The target is a DUF4252 domain-containing protein from Sphingobacterium.

Target sequence: MKFKIKAWLLACITLFCCSLFAQQSADNDPNVAVLKNFVHRLNDQDVASDIILSQDLLTSKNMDADMQEYLLASIDEIRINIQSKDNSKLEYISFARAGRKETNDIDLEGIDPRQVYFVRYLKRFVFAAVVQDKKIASFTLVSKGDNRAHFVFY

Starting minibinder sequence: QRRKNRRVIARFRYRQFKELFPGDDLPPFEEFAEEALKFLSGDVFDLEALRAIVAFLYEFMKRKAA

A model of the two together, with the target as the first chain:
């Protein structure tokens, strides 16, 4: 009796702690905070797209002019999508918590899946991002052919 | 402004497709951009819709190049 009761209590405490960590990890994830700040600045009319590029993105020191033009255009397009939505209804979902439907055809190409997030609006995909070094390492998930998608890095 | 930005994005992706398929003669960029803009006039709603649009454009471009 005494041994089985202690084992059940330990199992219950373990399950409860695991549930709390999973829930807290989603709410207190520092990478989600970086991503929320990125979305906030995309919605801010006073923050120019070139400032978002220079301050919020993880880019190489020798980024060429073609990549810079692509990023500015891509930031401008995502800004329109974000500004058209009620940002309080955006959902930030980690790769681990996303469904197989959203993840099955993404080729991570060695990216740590703990760095990958989806932003959804009312259950609809808006964009996906990779967060590294407290910056947005990629927000451009694009097709690579054969019904596969991958992240473009800068 | 949206059309200009989407054309810039289309040009960059066309270059990436040429790098992925260096032995293939893809159609000129202008033909790719015109078809891409027809499909990219709205927001992307989910990843499957995005993949379907891109797969269609890629196969379309390969057929035109042949």
């Amino acid at each position: 009796m005494k041994f089985k009761i202690k084992a059940w209590l330990l199992a219950c405490i373990t399950l409860f702690c695991c549930s709390l960590f999973a829930q807290q990890s989603a709410d207190n994830d520092p990478n989600v905070a970086v991503l929320k700040n990125f979305v906030h600045r995309l919605n801010d009319q006073d923050v120019a797209s070139d400032i978002i590029l220079s301050q919020d993105l993880l880019t190489s020191k020798n980024m060429d002019a073609d990549m810079q033009e692509y990023l500015l255009a891509s930031i401008d397009e995502i800004r329109i999508n974000i500004q058209s939505k009620d940002n309080s209804k955006l959902e930030y979902i980690s790769f681990a918590r996303a469904g197989r439907k959203e993840t099955n055809d993404i080729d991570l190409e060695g990216i740590d899946p703990r760095q990958v997030y989806f932003v959804r609006y009312l259950k609809r995909f808006v964009f996906a991002a990779v967060v590294q070094d407290k910056k947005i390492a990629s927000f451009t998930l694009v097709s690579k052919g054969d019904n596969r998608a991958h992240f473009v890095f800068y | 402004q949206r059309r200009k930005n989407r054309r810039v994005i289309a040009r960059f992706r066309y270059r990436q497709f040429k790098e992925l398929f260096p032995g293939d003669d893809l159609p000129p960029f202008e033909e790719f951009a015109e078809e891409a803009l027809k499909f990219l006039s709205g927001d992307v709603f989910d990843l499957e819709a995005l993949r379907a649009i891109v797969a269609f454009l890629y196969e379309f471009m390969k057929r035109k190049a042949a």

Every structure and binding outcome here was computed, and none was measured.

The first variant carried R6I+V8I+I9A in the binder's first helix. R6 had formed a salt bridge with target E77, V8 had touched target E69 and A73, and I9 had lain against target Y70, A73 and E77. Introduced into the starting design, the replacements produced a plain loss in predicted binding and were dropped. The variant could not be placed reliably on the target. Losing a salt bridge and shrinking a hydrophobic side chain were both plausible causes.

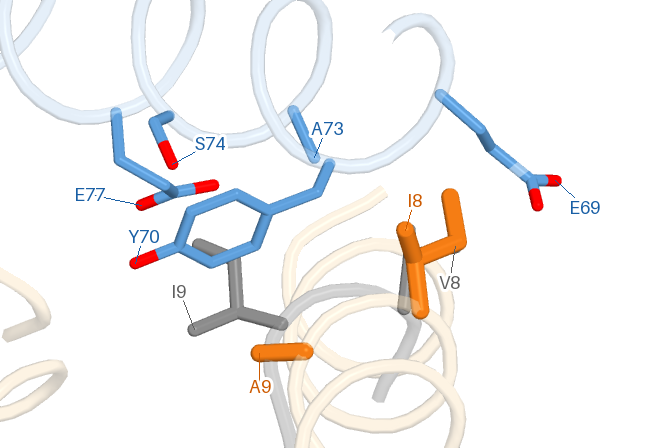
V8I and I9A near target Y70, A73 and E77, with old side chains gray, new ones orange and target residues blue. Dashes in these pictures mark polar contacts in a single prediction; some don't hold up in repeat predictions, and the text doesn't count them.

Next came Q16H, where the glutamine had only grazed target V152. Computationally, this binder bound favorably compared with the starting design and became the running best. H16 rested against target V142 and hydrogen-bonded to target H150. Histidine offers both a flat ring and polar nitrogens, which probably suited this partly hydrophobic, partly polar strand surface.

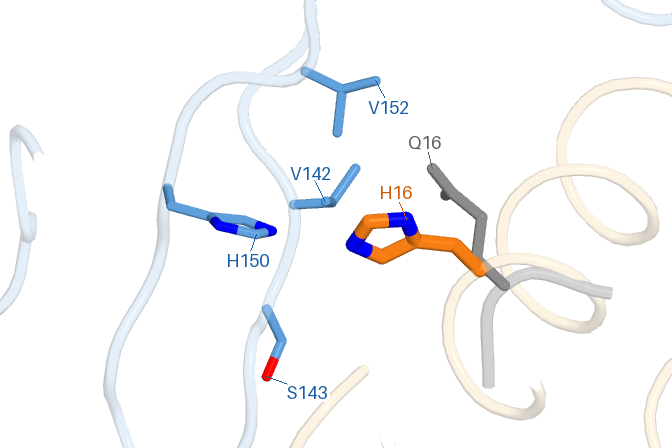
Q16H beside target V142, S143, H150 and V152.

F12K+R15E changed a phenylalanine nestled against target M67, Y70 and T140, and an arginine paired with target D66. Owing to these replacements, the modelled complex weakened greatly, and they were discarded. No dependable binding arrangement emerged. Lysine would have brought charge into a largely hydrophobic patch, while glutamate might have repelled target D66.

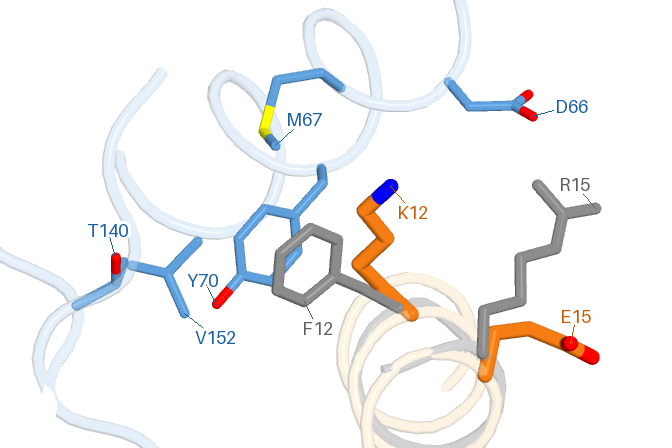
F12K and R15E with target D66, M67, Y70 and T140.

V44P altered a binder loop residue with no consistent target contact. Put simply, the binder was predicted to stick just as before, so the running best stood. P44 touched target E77, but binder F12 lost touch with target T140, and the small changes may have cancelled out.

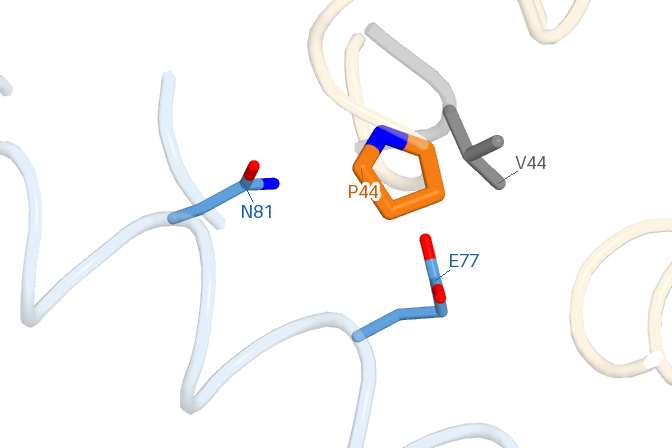
V44P near target E77 and N81.

R6F+L20F replaced the arginine paired with target E77 and a leucine touching target K144. The computed effect on binding was essentially null, and neither was kept. Each phenylalanine leaned on its predecessor's partner. The salt bridge at position 6 therefore seemed dispensable, at least when a large side chain maintained contact.

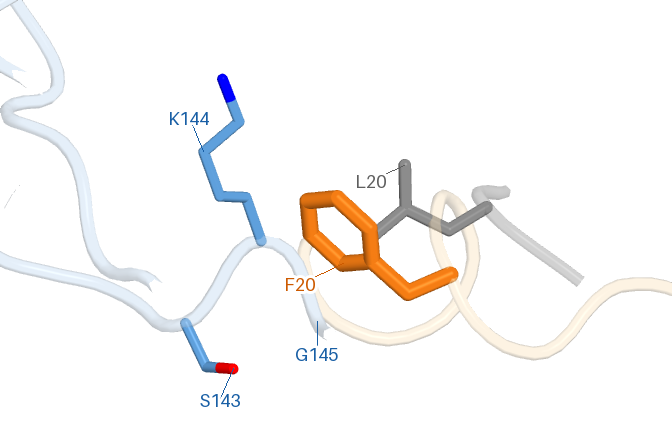
L20F near target S143, K144 and G145, with the old binder laid onto the new pose.

In R3E+D43N, R3 had lacked a lasting contact, while D43, in the loop, had just brushed target N81. After these replacements, the binder showed a gain in predicted affinity and became the running best. E3 still made no regular contact, but N43 hydrogen-bonded to target N81 and the backbone of target F125 and V126. Unlike aspartate, asparagine can donate hydrogen bonds as well as accept them, making it the likelier contributor, although it was not tested alone.

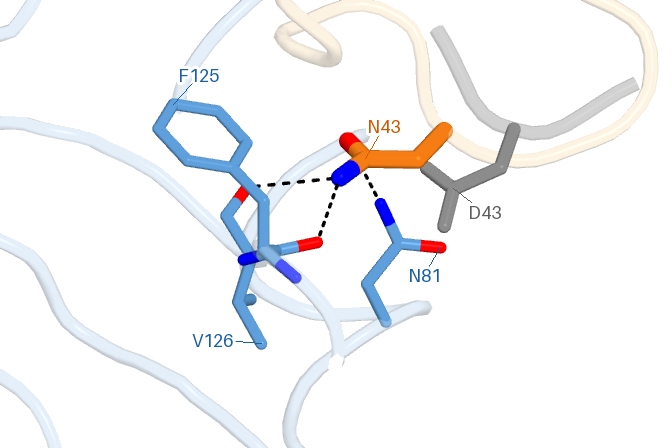
D43N with target N81, F125 and V126.

V8L+I9D+N43L changed that asparagine along with the two residues lying against target A73 and its neighbors. Introduced into the running best, the set produced a large loss in predicted binding and was rejected. The variant's position on the target was uncertain. Aspartate would have put negative charge near target E77, and leucine could not reproduce the asparagine's side-chain hydrogen bonds.

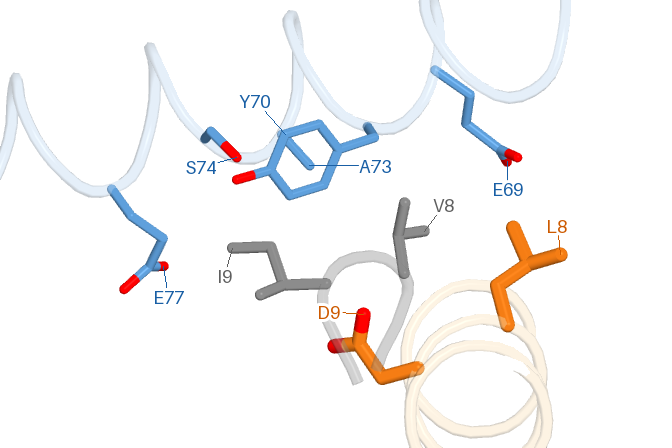
I9D and V8L near target Y70, A73 and E77, with the variant laid onto the earlier design's pose.

R13Y replaced a first-helix arginine that had no stable partner on the target. Computationally, the variant bound favorably compared with the running best and took its place. Y13 lay against target V142 and hydrogen-bonded to the backbone of target L141. Tyrosine probably suited this strand because its ring could cover nonpolar surface while its hydroxyl remained available to polar groups.

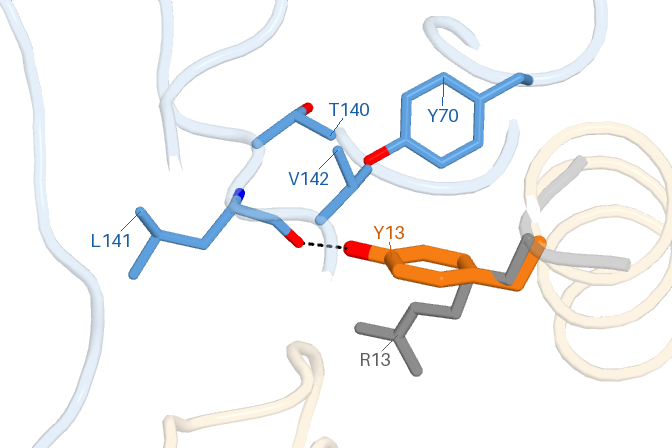
R13Y beside target Y70, T140, L141 and V142.

Then came R11V+L50N+V54W. R11 had made no persistent contact; in the binder's third helix, L50 had touched target L141 and V142, and V54 had skimmed target S143, G145 and D146. With these replacements the modelled complex weakened sharply, and they were abandoned. N50 hydrogen-bonded to the backbone of target L141, W54 met target V142 and S143, and V11 stayed uninvolved. The binder shifted, and its Y13 lost its hydrogen bond. Lost hydrophobic contact at 50 or excess bulk at 54 could have been responsible.

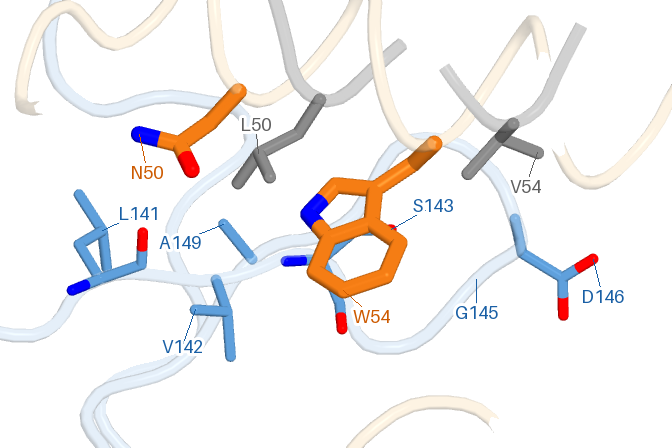
L50N and V54W with target L141, V142 and S143.

Of the positions in F39L+R51K+M61I, only R51 had steadily engaged the target, forming a salt bridge with D105 and touching N147. The replacements made the binder stick more tightly in the prediction, and all were carried into the new running best. K51 kept both partners and added close contact with target D105, while L39 and I61 stayed out of the interface. Binder R6 regained a salt bridge to target E77, although Y13 lost its hydrogen bond. A better lysine fit or subtle changes within the binder could have explained the gain.

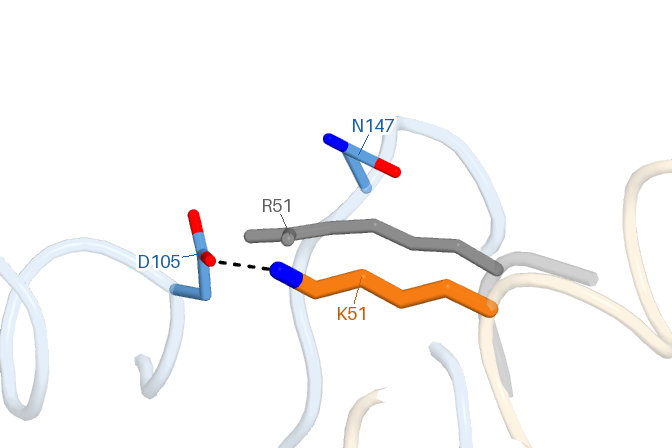
R51K with target D105 and N147.

V8I+D24E+D25E altered the valine touching target E69 and A73, plus two loop aspartates without regular contacts. The predicted effect on binding was neutral, and the running best was retained. I8 kept the same partners, and neither glutamate found one. This tolerance suggested that V8I had not driven the first variant's loss.

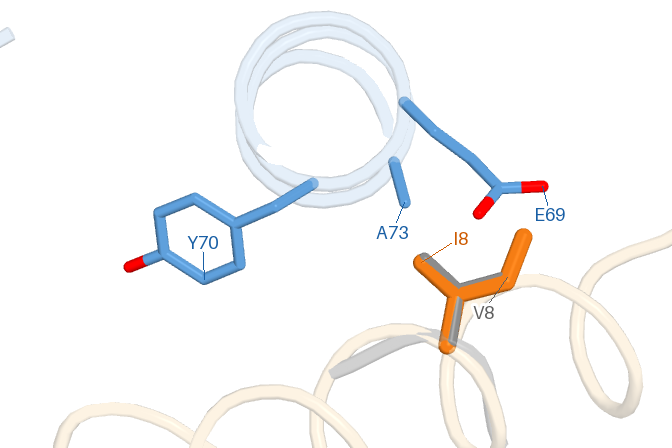
V8I near target E69, Y70 and A73.

In R2Q+R11M+L20M, R2 had touched target I80 and formed a salt bridge with target E77, R11 had been uninvolved, and L20 had rested on target S143 and K144. Afterward, predicted affinity was on par with the running best, which stayed in place. Q2 kept both partners, with a hydrogen bond replacing the salt bridge, M20 kept leucine's contacts, and M11 made none. Positive charge at position 2 appeared optional.

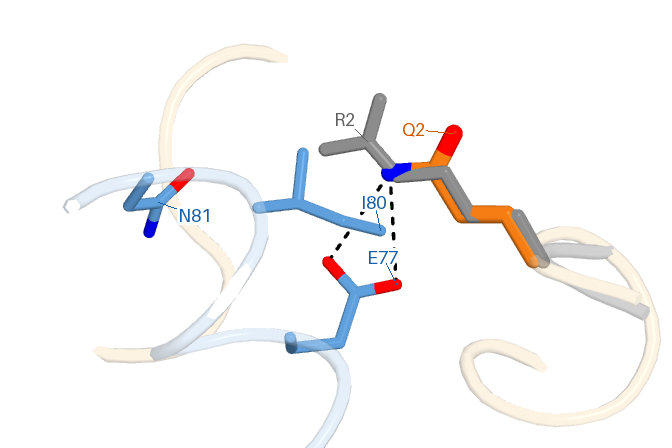
R2Q beside target E77, I80 and N81.

F12W+F17Y+F45P changed three phenylalanines. F12 had contacted target M67, Y70 and T140, F17 had touched target S143, and F45, in the loop, had sat against target S74, E77, I78 and F139. Introduced together, they produced a steep loss in predicted binding and were not adopted. W12 reached further, to target V142 and V152, but Y17 and P45 lost steady contact. Vacating the site around F45 was a likely cost, although crowding by tryptophan or the change at 17 could also have mattered.

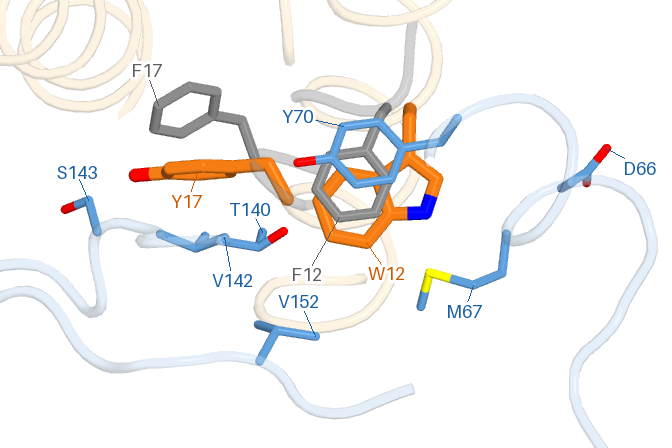
F12W and F17Y with target M67, Y70, T140, V142, S143 and V152.

R6Q+R15L+F17W replaced the residues contacting target E77, D66 and S143, respectively. Computationally, this binder bound far less favorably than the running best and was set aside. Q6 hydrogen-bonded to target E77, L15 lost contact, and W17 touched target G145 instead of S143. Binder L20 also let go of target S143, so the larger ring may have disturbed the local fit.

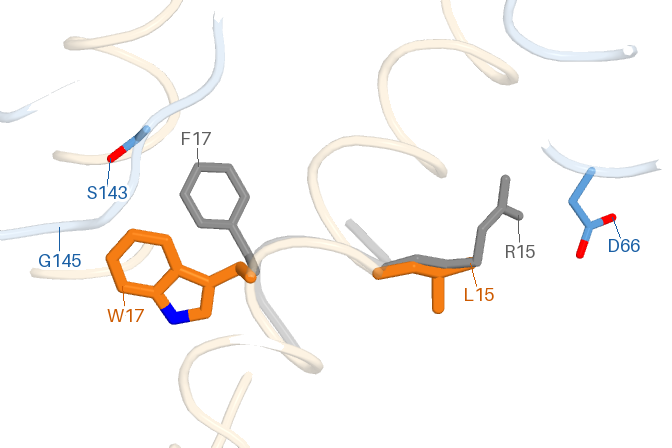
F17W and R15L near target D66, S143 and G145.

R15E+D24K reversed the charges of an arginine touching target D66 and a loop aspartate with no regular partner. The modelled complex held about as well as before, leaving the running best unchanged. Neither new residue made steady contact. Position 15 thus seemed to contribute little, which pointed toward F12K as the main problem in F12K+R15E.

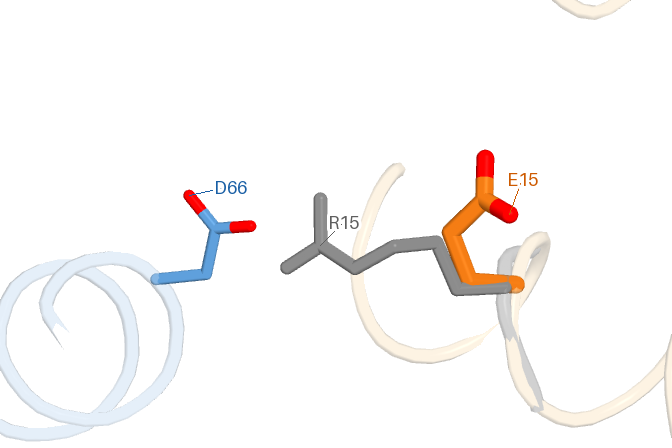
R15E near target D66.

F45M replaced only the ring lying against target S74, E77, I78 and F139. The binder was expected to stick about as tightly as before, and the replacement was not kept. M45 gave up target E77, retained the other partners and reached target F127. A long, flexible hydrophobic side chain could apparently stand in for the aromatic ring.

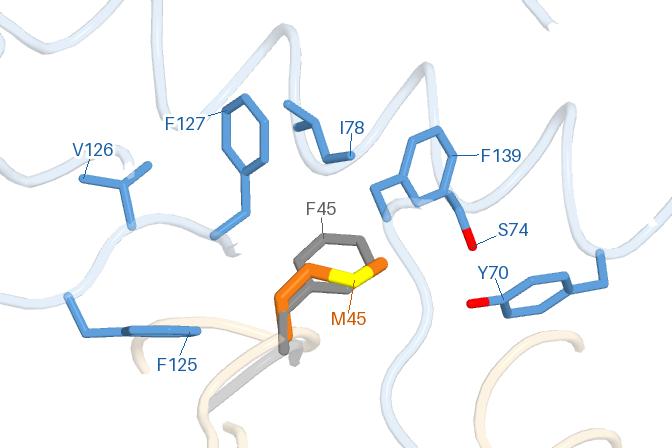
F45M among target S74, I78, F127 and F139.

H16F changed the histidine that by now touched target V142 and hydrogen-bonded to the backbone of target S143. Its computed effect on binding was strongly unfavorable, so histidine stayed. F16 touched both residues but could not form the hydrogen bond, and binder F17 and L20 lost contact with target S143. A ring alone was apparently insufficient; histidine's polarity, and perhaps its smaller size, seemed to matter.

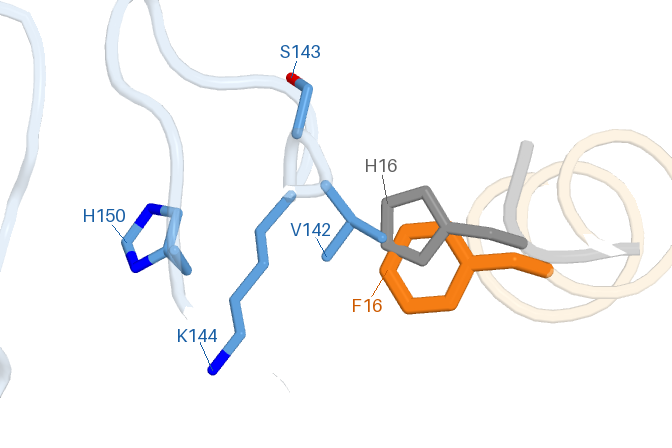
H16F beside target V142, S143, K144 and H150.

In R6Y+F45L+L50Q, R6 had paired with target E77, F45 had occupied the site around target I78 and F139, and L50 had grazed target L141. After these replacements, predicted affinity fell far below the running best, and none was kept. Y6 still touched target E77, L45 reached only target E77 and I78, and Q50 made no lasting contact. The binder shifted, and its H16 lost contact with target V142. Since phenylalanine had been tolerated at 6, shorter reach at 45 or polarity at 50 seemed likelier causes.

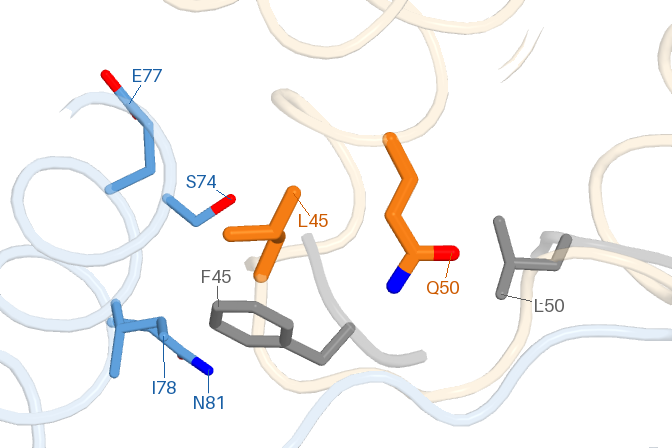
F45L and L50Q near target S74, E77, I78 and N81, with the old binder laid onto the new pose.

The best design overall carried R3E+R13Y+Q16H+F39L+D43N+R51K+M61I. It was predicted to bind far better than the starting design, with a confidently modelled interface.

Final sequence: QREKNRRVIARFYYRHFKELFPGDDLPPFEEFAEEALKLLSGNVFDLEALKAIVAFLYEFIKRKAA

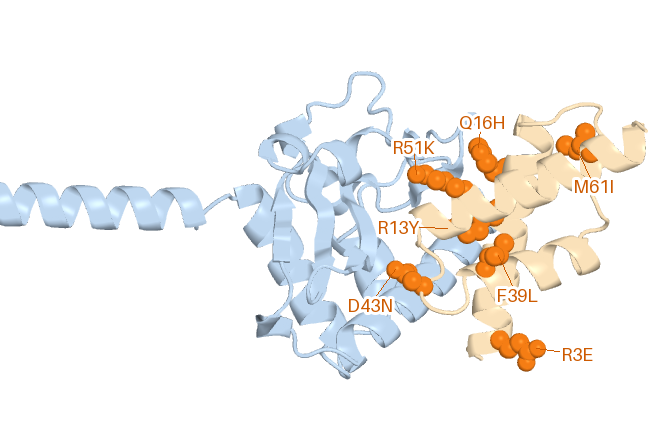
The whole final complex, with the target pale blue, the binder pale orange and side chains that differ from the start as orange spheres.

Against this target, the predictions favored hydrophobic side chains along the helix containing Y70, A73 and I78: isoleucine at binder position 9, phenylalanine at 12, and phenylalanine or methionine at 45. Beside target V142, they favored rings with polar groups, tyrosine at 13 and histidine at 16, the only gains traced to single replacements. They also favored asparagine at 43, hydrogen-bonding to the backbone of target F125 and V126, and lysine at 51, opposite target D105, although both arrived with other replacements. Binder positions 2, 6, 8, 15, 20 and 44 tolerated the changes seen in the neutral variants.

The clearest thing to avoid was phenylalanine at 16. Charge at 9 or 12, alanine at 9, larger rings at 12 or 17, leucine at 43, proline or leucine at 45, polar residues at 50 and tryptophan at 54 also accompanied predicted losses, but only in combinations, so each remained a suspect rather than an established cause.